The site on the Aureobasidium Cryptic loci regulator 2 N-terminal domain-containing protein posed a mixed chemical problem. A binder had to cover aromatic and aliphatic side chains on helices while finding polar partners for the charged residues around them. All structures were computed, and every effect on binding came from a model's assessment of the predicted interface, with nothing measured.

Target sequence: MDGFGDLTSPDALKQLQAEIAEKVANKEEILVPLHFLYWSNGKEDKVPGPNSKMTQQDPDEYLEVLSKKYSADYDVNLVFTSLPPNYTVWKQNPPRSDIYLYGHPRGRFPSVDQFTYHVWSLLNNKVAECDCRLCEGNVRGQSKDKDKT

Starting antibody Fv: VH: EVQLVESGGGLVQPGGSLRLSCAASGFTFSSFYMNWVRQAPGKGLEWVGEIRNDNKDYTTHYAESVKGRFTISRDDSKNSLYLQMNSLKTEDTAVYYCARLGDRRPQLFPGLSPTSPWGQGTTVTVSS VL: DIVMTQTPLSLSVTPGQPASISCKSSQSLVSSSGYTYLNWVLQKPGQSPQRLIYEASNRDSGVPDRFSGSGSGTDFTLKISRVEAEDVGVYYCMQYLDLYTFGQGTKLEIK

Predicted structure:
């Protein structure tokens, strides 16, 4: 499902709404490709620093966790097939195994749970009003200085 | 399956204390504010309080009738919500529900809102 | 604090006839983003409450289309086009714009 590629057309939005309603009614899988969300605030240079102890990951596992959380929360069969533009998944090198999502201008997401607030804002084109931890500017547990050592 | 299960209700004397628990499953517990709601015998629903999540630093809010006596807490690692009730009064007698009443994210897509589960309730009786 | 006022508090309806429940809030429940923070909750006899209508007018999954919600701002209405025996219970409106407040409830009975 690629219904987010032309969300500016009134007819396209109505068609998308009808397609989603039909899929929900039929218990069908809803594919959500976030890479089409051109209003994403992701920045290409917001990645771990060159001396960081982080390794970039394929996003599939991250997307699977995000999909399961949203599917449970809305009682639907929803699958995110891509990240928003300029968002990337990173894992700390052994002996640690923490997973972080980079791309946000104000820091990194330490968990899928915190990213769910931002994903909601992206899907509704309300990033300016987003109350995720990074958008509010009350960032806890982040260290850009660590990433740049 | 989305599920909330309360426990810990019982009979307690006025002035006593009681701790309620709520076990959550089938949804992302850590992403949502959680609430306690009570219903006195033969009466309507009364909101007791909320606890917000990590995104809002776990802040709590209470109805005036319980402020200072009740404390809400949560343990996201155990998907559990708690209500500590102190200095209990006879008017605290009620069925206590844990519930997800909603937050400022009303829908994901047009016509698709997050679920709003309620538990089956646990009964607290405050009587001498 | 936002006060929620329901009318009537009790309603007795012949099966097959319509029913209408009013809910008024002491202030607007519409946010600057245009979302309406008003739900309808039904508690059937001997059961836990369950959400029926969200955002004033959207039916939850599994709710029959004879239920409809309407209204904006401070005045809201829940209508049942043809009451059935399974509709008995207590109906509450609830605001969630600023913390949470329930209306007093409307008990629906069959004549």
């Amino acid at each position: 499902m690629d219904g987010f590629g032309d969300l500016t057309s009134p007819d396209a939005l109505k068609q998308l709404q009808a397609e989603i309603a039909e899929k929900v009614a039929n218990k069908e899988e809803i594919l959500v490709p976030l890479h089409f969300l051109y209003w994403s605030n992701g920045k290409e240079d917001k990645v771990p620093g060159p001396n960081s102890k982080m390794t970039q990951q394929d996003p599939d596992e991250y997307l699977e966790v995000l999909s399961k959380k949203y599917s449970a929360d809305y009682d639907v069969n929803l699958v995110f097939t891509s990240l928003p533009p300029n968002y990337t998944v990173w894992k700390q090198n052994p002996p640690r195994s923490d997973i972080y999502l980079y791309g946000h201008p104000r820091g990194r997401f330490p968990s899928v749970d915190q990213f769910t607030y931002h994903v909601w804002s992206l899907l509704n084109n309300k990033v300016a009003e987003c109350d995720c931890r990074l958008c509010e500017g009350n960032v806890r547990g982040q260290s850009k200085d660590k990433d740049k050592t | 399956e989305v599920q909330l299960v309360e426990s810990g209700g019982g009979l307690v004397q006025p002035g006593g204390s009681l701790r309620l628990s709520c076990a959550a499953s089938g949804f992302t517990f850590s992403s949502f504010y959680m609430n306690w709601v009570r219903q006195a015998p033969g009466k309507g629903l009364e909101w007791v309080g909320e606890i917000r999540n990590d995104n809002k630093d776990y802040t709590t809010h209470y109805a005036e009738s319980v402020k200072g006596r009740f404390t809400i807490s949560r343990d996201d690692s155990k998907n559990s919500l708690y209500l500590q009730m102190n200095s209990l009064k006879t008017e605290d007698t009620a069925v206590y529900y844990c519930a997800r009443l909603g937050d400022r994210r009303p829908q994901l897509f047009p016509g698709l809102s997050p679920t709003s589960p309620w538990g089956q309730g646990t009964t607290v009786t405050v009587s001498s | 604090d936002i006060v929620m006022t329901q009318t009537p508090l009790s309603l007795s309806v012949t099966p097959g006839q319509p029913a209408s429940i009013s809910c008024k809030s002491s202030q607007s429940l519409v946010s600057s983003s245009g979302y309406t923070y008003l739900n309808w909750v039904l508690q059937k006899p001997g059961q836990s409450p369950q959400r029926l209508i969200y955002e004033a007018s959207n039916r939850d999954s599994g709710v029959p289309d004879r239920f409809s919600g309407s209204g904006s701002g401070t005045d809201f209405t829940l209508k049942i086009s043809r009451v059935e025996a399974e509709d008995v219970g207590v109906y509450y409106c609830m605001q969630y714009l600023d913390l949470y407040t329930f209306g007093q409830g409307t008990k629906l009975e069959i004549k």

HC and LC mark the antibody's heavy and light chains, and residues without a chain label belong to the target. In joined replacements, a label holds until another appears. Numbering is sequential along each chain.

In the starting design, the first incumbent, CDR-H3 covered a hydrophobic patch including Y74, W120 and L123. CDR-H1 hydrogen-bonded to D73 and D113, while CDR-H2 met Y117 and the charged loop carrying D131 and R133.

The HC R104G + L108Y + P114V variant was predicted to bind less tightly than the incumbent. HC L108 had nestled against Y70, Y74 and L123, HC P114 had rested on Y74, and HC R104 had only grazed W120. The variant could not be placed reliably, so its contacts were unknown. Tyrosine may have crowded the patch, or gaining glycine and losing proline may have loosened CDR-H3.

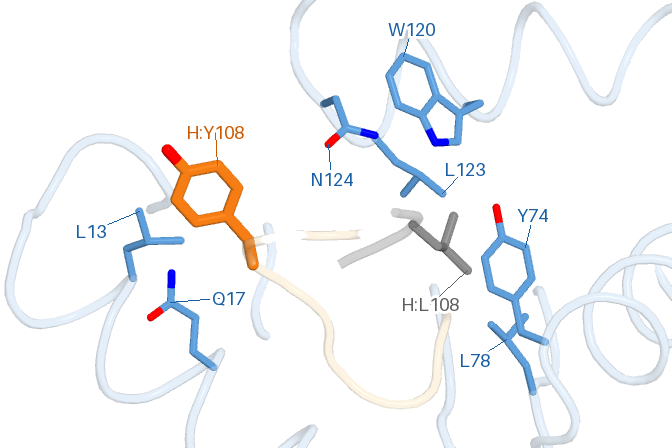
HC L108Y is overlaid on the incumbent's pose near Y74, W120 and L123, with the old side chain gray, the new one orange and target residues blue. Throughout, dashed lines are the polar contacts of just the one model drawn; only those that persist from model to model count as bonds in the text.

Computed affinity following HC R104F + R105H turned out lower. HC R105 had lain against Y117 and W120, where arginine's long, flat-ended cation suits aromatic rings. No dependable binding geometry emerged, but the shorter, mostly neutral histidine plausibly could not span both.

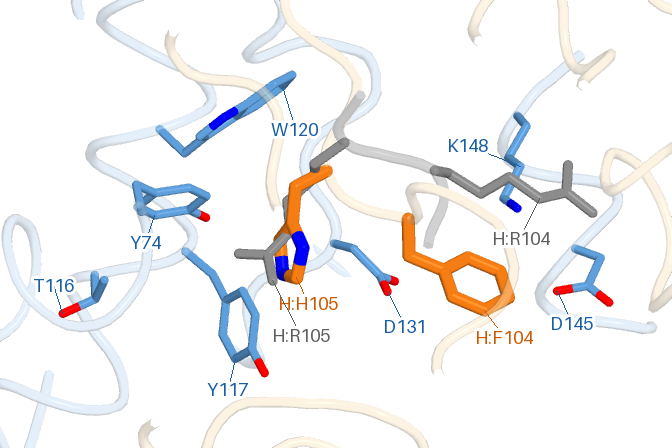
HC R104F + R105H is shown with Y117, W120 and D131.

The binder bearing HC N55I + D103M underperformed the incumbent in the prediction. HC N55 had touched Y117, C132 and R133 and hydrogen-bonded to the backbone of D131 and R133, whereas HC D103 had scarcely reached Y117. An isoleucine side chain cannot make those bonds, a possible cause that the uncertain complex could not confirm.

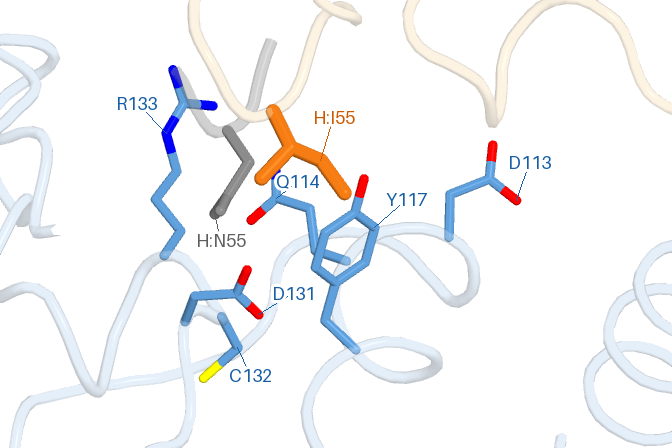
HC N55I is shown beside Y117, D131, C132 and R133.

The HC P106W + L108I variant was expected to bind more weakly than the incumbent. HC P106 had sat against W120, close to where HC L108 met the hydrophobic patch. The new contacts were unresolved. A bulky indole in place of proline, or branching nearer the backbone at HC position 108, may have distorted the loop's fit.

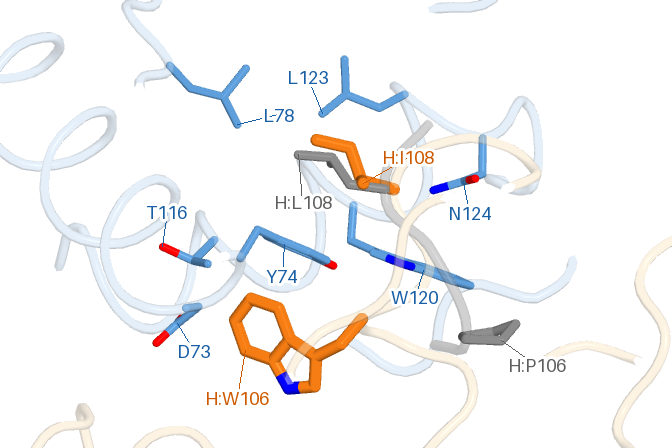
HC P106W + L108I is shown with Y74, W120 and L123.

Predicted affinity fell following HC N53W + K56P + L112W. HC N53 had hydrogen-bonded to Y117, HC K56 had formed salt bridges with D131 and E136, and HC L112 had contacted Y74 and V76. With no credible placement, the lost charge, the constrained backbone and the added bulk all remained possible causes.

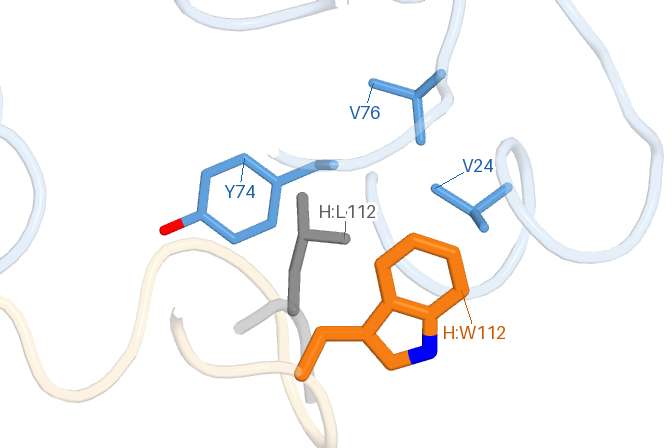
HC L112W is shown with V24, Y74 and V76.

The binder bearing HC D54E + N55Y fared worse than the incumbent in the model. HC D54 had hydrogen-bonded to Q114 and paired with R133. Glutamate kept the charge but extended its reach, while tyrosine removed the amide that had bonded to the target's backbone. The turn may have needed shorter side chains, although no reliable structure showed this.

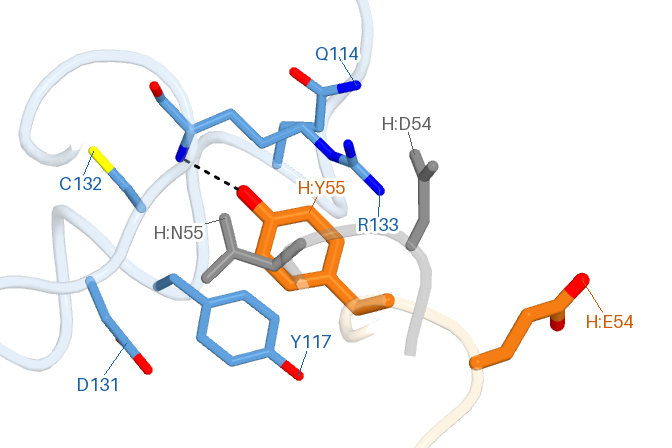
HC D54E + N55Y is shown with Q114, Y117 and R133.

The HC K56N + P114M variant was modelled as binding less tightly than the incumbent. Its orientation was uncertain, but neutral asparagine could not reproduce the salt bridges to D131 and E136. Methionine also replaced a rigid ring against Y74 with a flexible chain, and either change could have mattered.

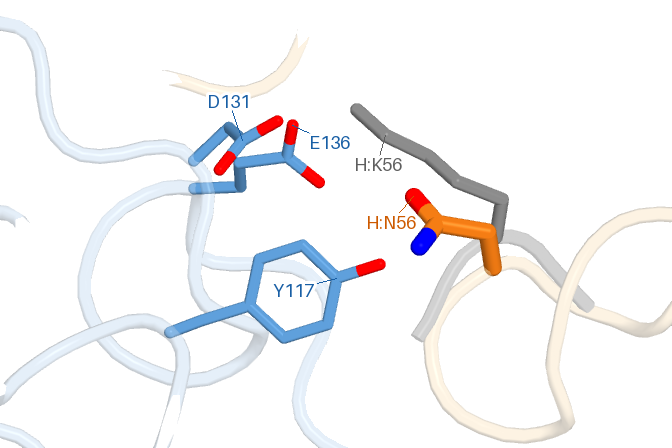
HC K56N is overlaid on the incumbent's pose near Y117, D131 and E136.

Modelled affinity following HC R104L + R105K + P114N came out lower. Lysine preserved the charge beside Y117 and W120 but lacked arginine's flat guanidinium, and asparagine put a polar group where proline had met Y74. Poorer packing on these rings was only an inference, since no trustworthy complex was obtained.

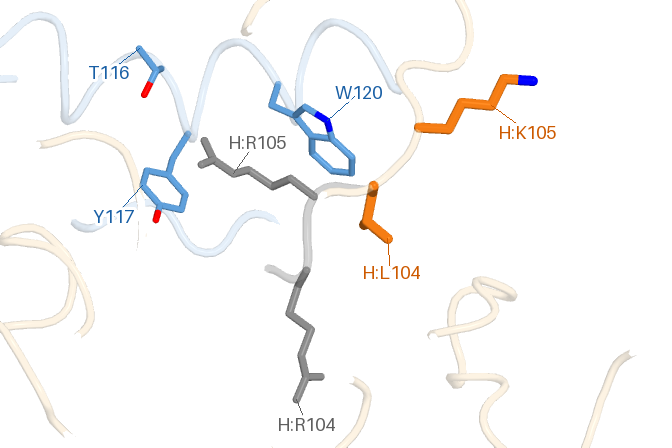
HC R104L + R105K is overlaid on the incumbent's pose near T116, Y117 and W120.

The binder bearing HC D54Q + N55E + R105N was predicted to underperform the incumbent. The replacements neutralized a partner of R133, introduced an acid at a position near D131, and shortened the side chain that had covered Y117 and W120. Repulsion or lost packing seemed plausible, but the new interface could not be determined.

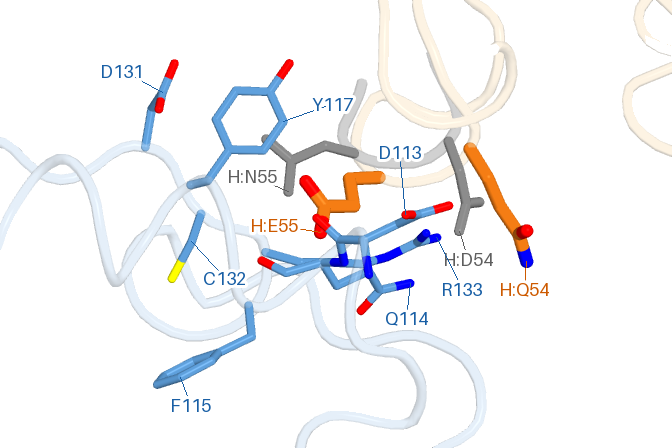
HC D54Q + N55E is overlaid on the incumbent's pose near Q114, D131 and R133.

The HC S31T + S113Y + LC S33Q variant was expected to hold the target less tightly than the incumbent. HC S31 had bonded to Y117 through its backbone, HC S113 had brushed Y74, and LC S33 had hydrogen-bonded to E129. Each serine gave way to something larger, but without a settled geometry the contacts did not explain the result.

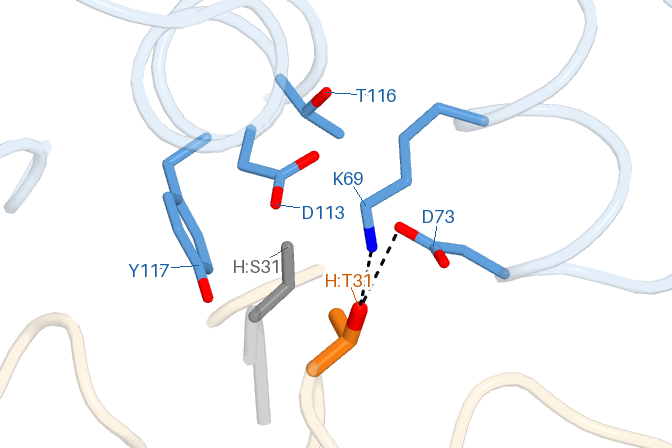
HC S31T is shown with D73, D113 and Y117.

Computed affinity dropped following HC T28Y + N55W + L112V. HC T28 had touched K69 and hydrogen-bonded to D73. Large aromatics there and at HC position 55 may have disrupted short polar contacts, while valine offered less reach toward Y74 and V76. The variant's placement was too doubtful to tell.

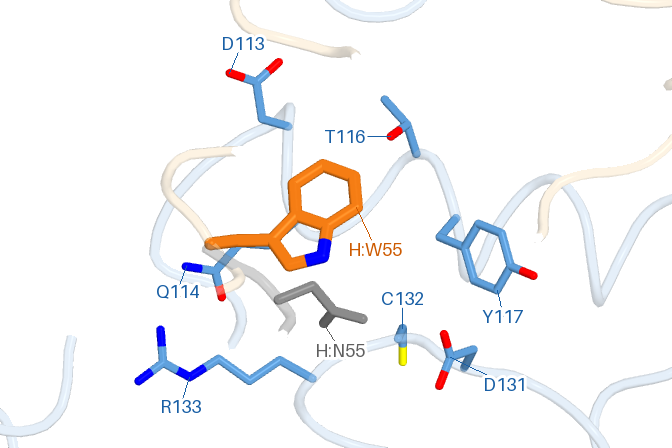
HC N55W is shown with Y117, D131 and R133.

The binder bearing HC T28S + L112I + T115V far outperformed the incumbent in the prediction and took its place. HC S28 kept the backbone bond to D73, while its hydroxyl bonded to K69 instead of D73. HC I112 stayed on Y74 and contacted V24 instead of V76. HC V115 retained the backbone-to-backbone bond with D73 and exchanged a hydroxyl bond for packing.

Elsewhere, HC S31 gained hydrogen bonds to D73 and D113, LC Y35 traded contact with K126 for a bond to N124, and HC D54 lost its salt bridge to R133. These modest changes of shape may have let the loops seat better, but no single replacement could be credited.

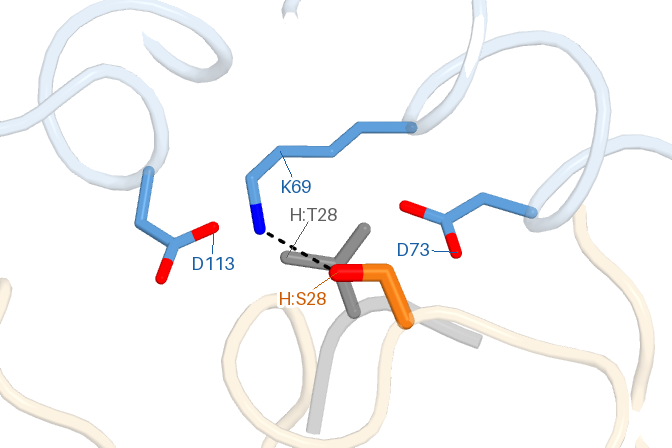
HC T28S is shown with K69, D73 and D113.

The HC S31L + D54E + Q107P variant was predicted to bind less tightly than the new incumbent. HC L31 gave up serine's hydrogen bonds to D73 and D113 to lie against D113 and T116. HC E54 lost aspartate's contacts with Q114, while HC P107 preserved the backbone bond to W120. HC S28 also switched from K69 to D73, and HC N55 left C132. Both variants containing HC D54E had fared worse, hinting that the longer acid fitted poorly, though it was never tested alone.

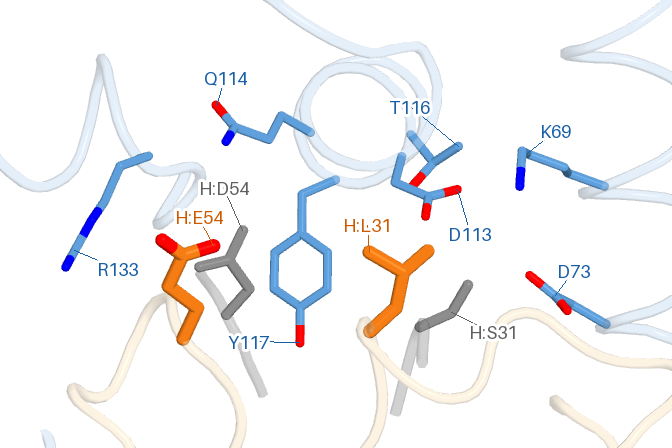
HC S31L + D54E is shown with D113, Q114, T116 and R133.

Predicted affinity following HC Y33M + I112M + S113M turned out far lower. HC M112 contacted Y74 and V76 but lost V24, and the other two positions stayed marginal to the interface. HC S31 lost its bond to D73 and HC K56 its packing against E136, although HC L108 gained contact with W120. These small shifts did not readily explain so large a drop. Flexible methionines may have supported the loops less well.

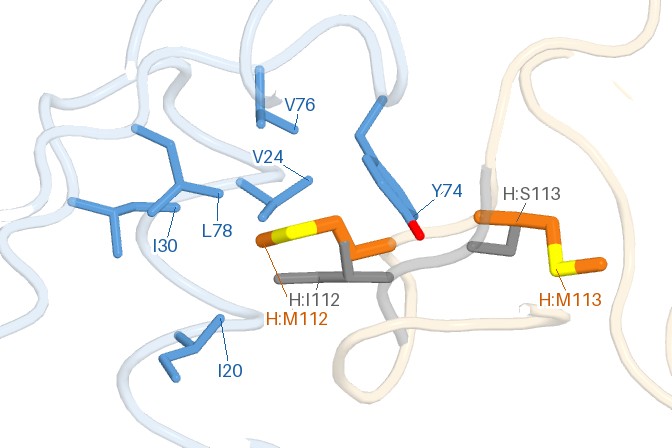
HC I112M + S113M is shown with V24, Y74 and V76.

The binder bearing HC S31L + N53S outperformed the incumbent in the model and was carried forward. HC L31 again sacrificed side-chain hydrogen bonds, but now lay against Y117 as well as D113 and T116, keeping its backbone bond to Y117. HC S53 preserved a hydrogen bond to Y117 with a smaller side chain.

The binder shifted on the target, HC D54 regained its salt bridge to R133, and HC N55 left C132 and bonded to Y117. HC S28 again switched from K69 to D73. Serine may have made room for leucine around Y117. Because HC S31L had also appeared in a losing variant, its individual contribution remained unknown.

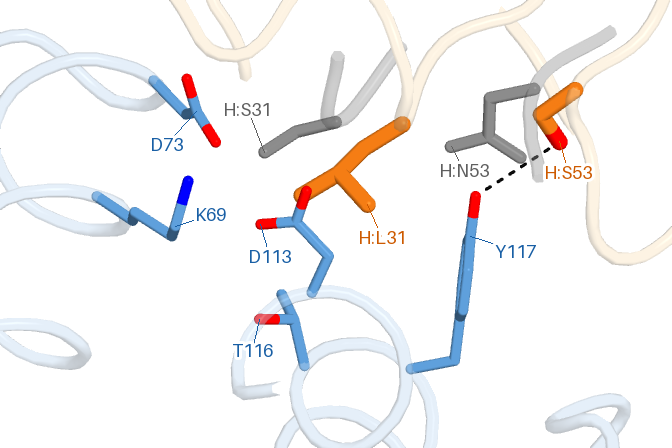
HC S31L + N53S is shown with D113, T116 and Y117.

The best design overall carried HC T28S + S31L + N53S + L112I + T115V. It was predicted to be far better than the start, with moderate confidence in its interface.

Final sequences: VH: EVQLVESGGGLVQPGGSLRLSCAASGFSFSLFYMNWVRQAPGKGLEWVGEIRSDNKDYTTHYAESVKGRFTISRDDSKNSLYLQMNSLKTEDTAVYYCARLGDRRPQLFPGISPVSPWGQGTTVTVSS VL: DIVMTQTPLSLSVTPGQPASISCKSSQSLVSSSGYTYLNWVLQKPGQSPQRLIYEASNRDSGVPDRFSGSGSGTDFTLKISRVEAEDVGVYYCMQYLDLYTFGQGTKLEIK

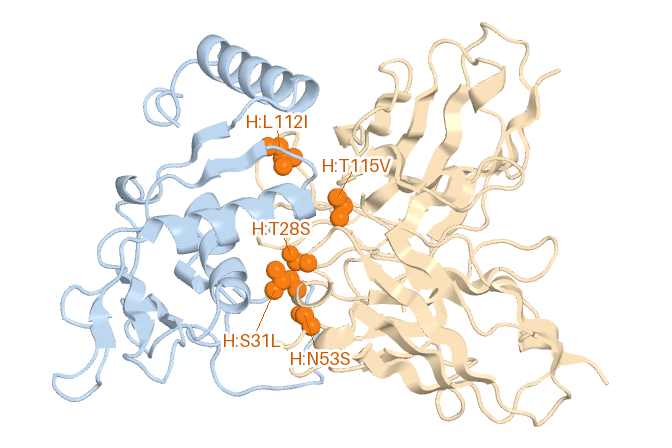
The final complex is shown with the target pale blue, the binder pale orange and side chains that differ from the start as orange spheres.

The predictions favored moderately sized hydrophobic residues on the helical patch: HC L108 against Y70, Y74 and L123, HC I112 against I20, V24, Y74 and V76, and HC P114 on Y74, with HC F109 extending the cover to F4. D73 was held by a small hydroxyl at HC S28 and the backbone of HC V115. Around Y117, the preferred combination was aliphatic HC L31, small polar HC S53 and HC N55, and HC R105, which also reached W120 and paired with D131. The short acids HC D54 and HC D57 met R133, HC R104 and HC K56 met D131, and LC S33 and LC Y35 supplied hydrogen bonds at the rim.

The predictions disfavored combinations that introduced large aromatics or methionines, removed CDR-H3 prolines, or replaced HC D54, HC N55, HC K56 or HC R105. Since every variant combined replacements, these preferences applied to groups of changes, and the favored groups adjusted side-chain shape while leaving charged residues in place.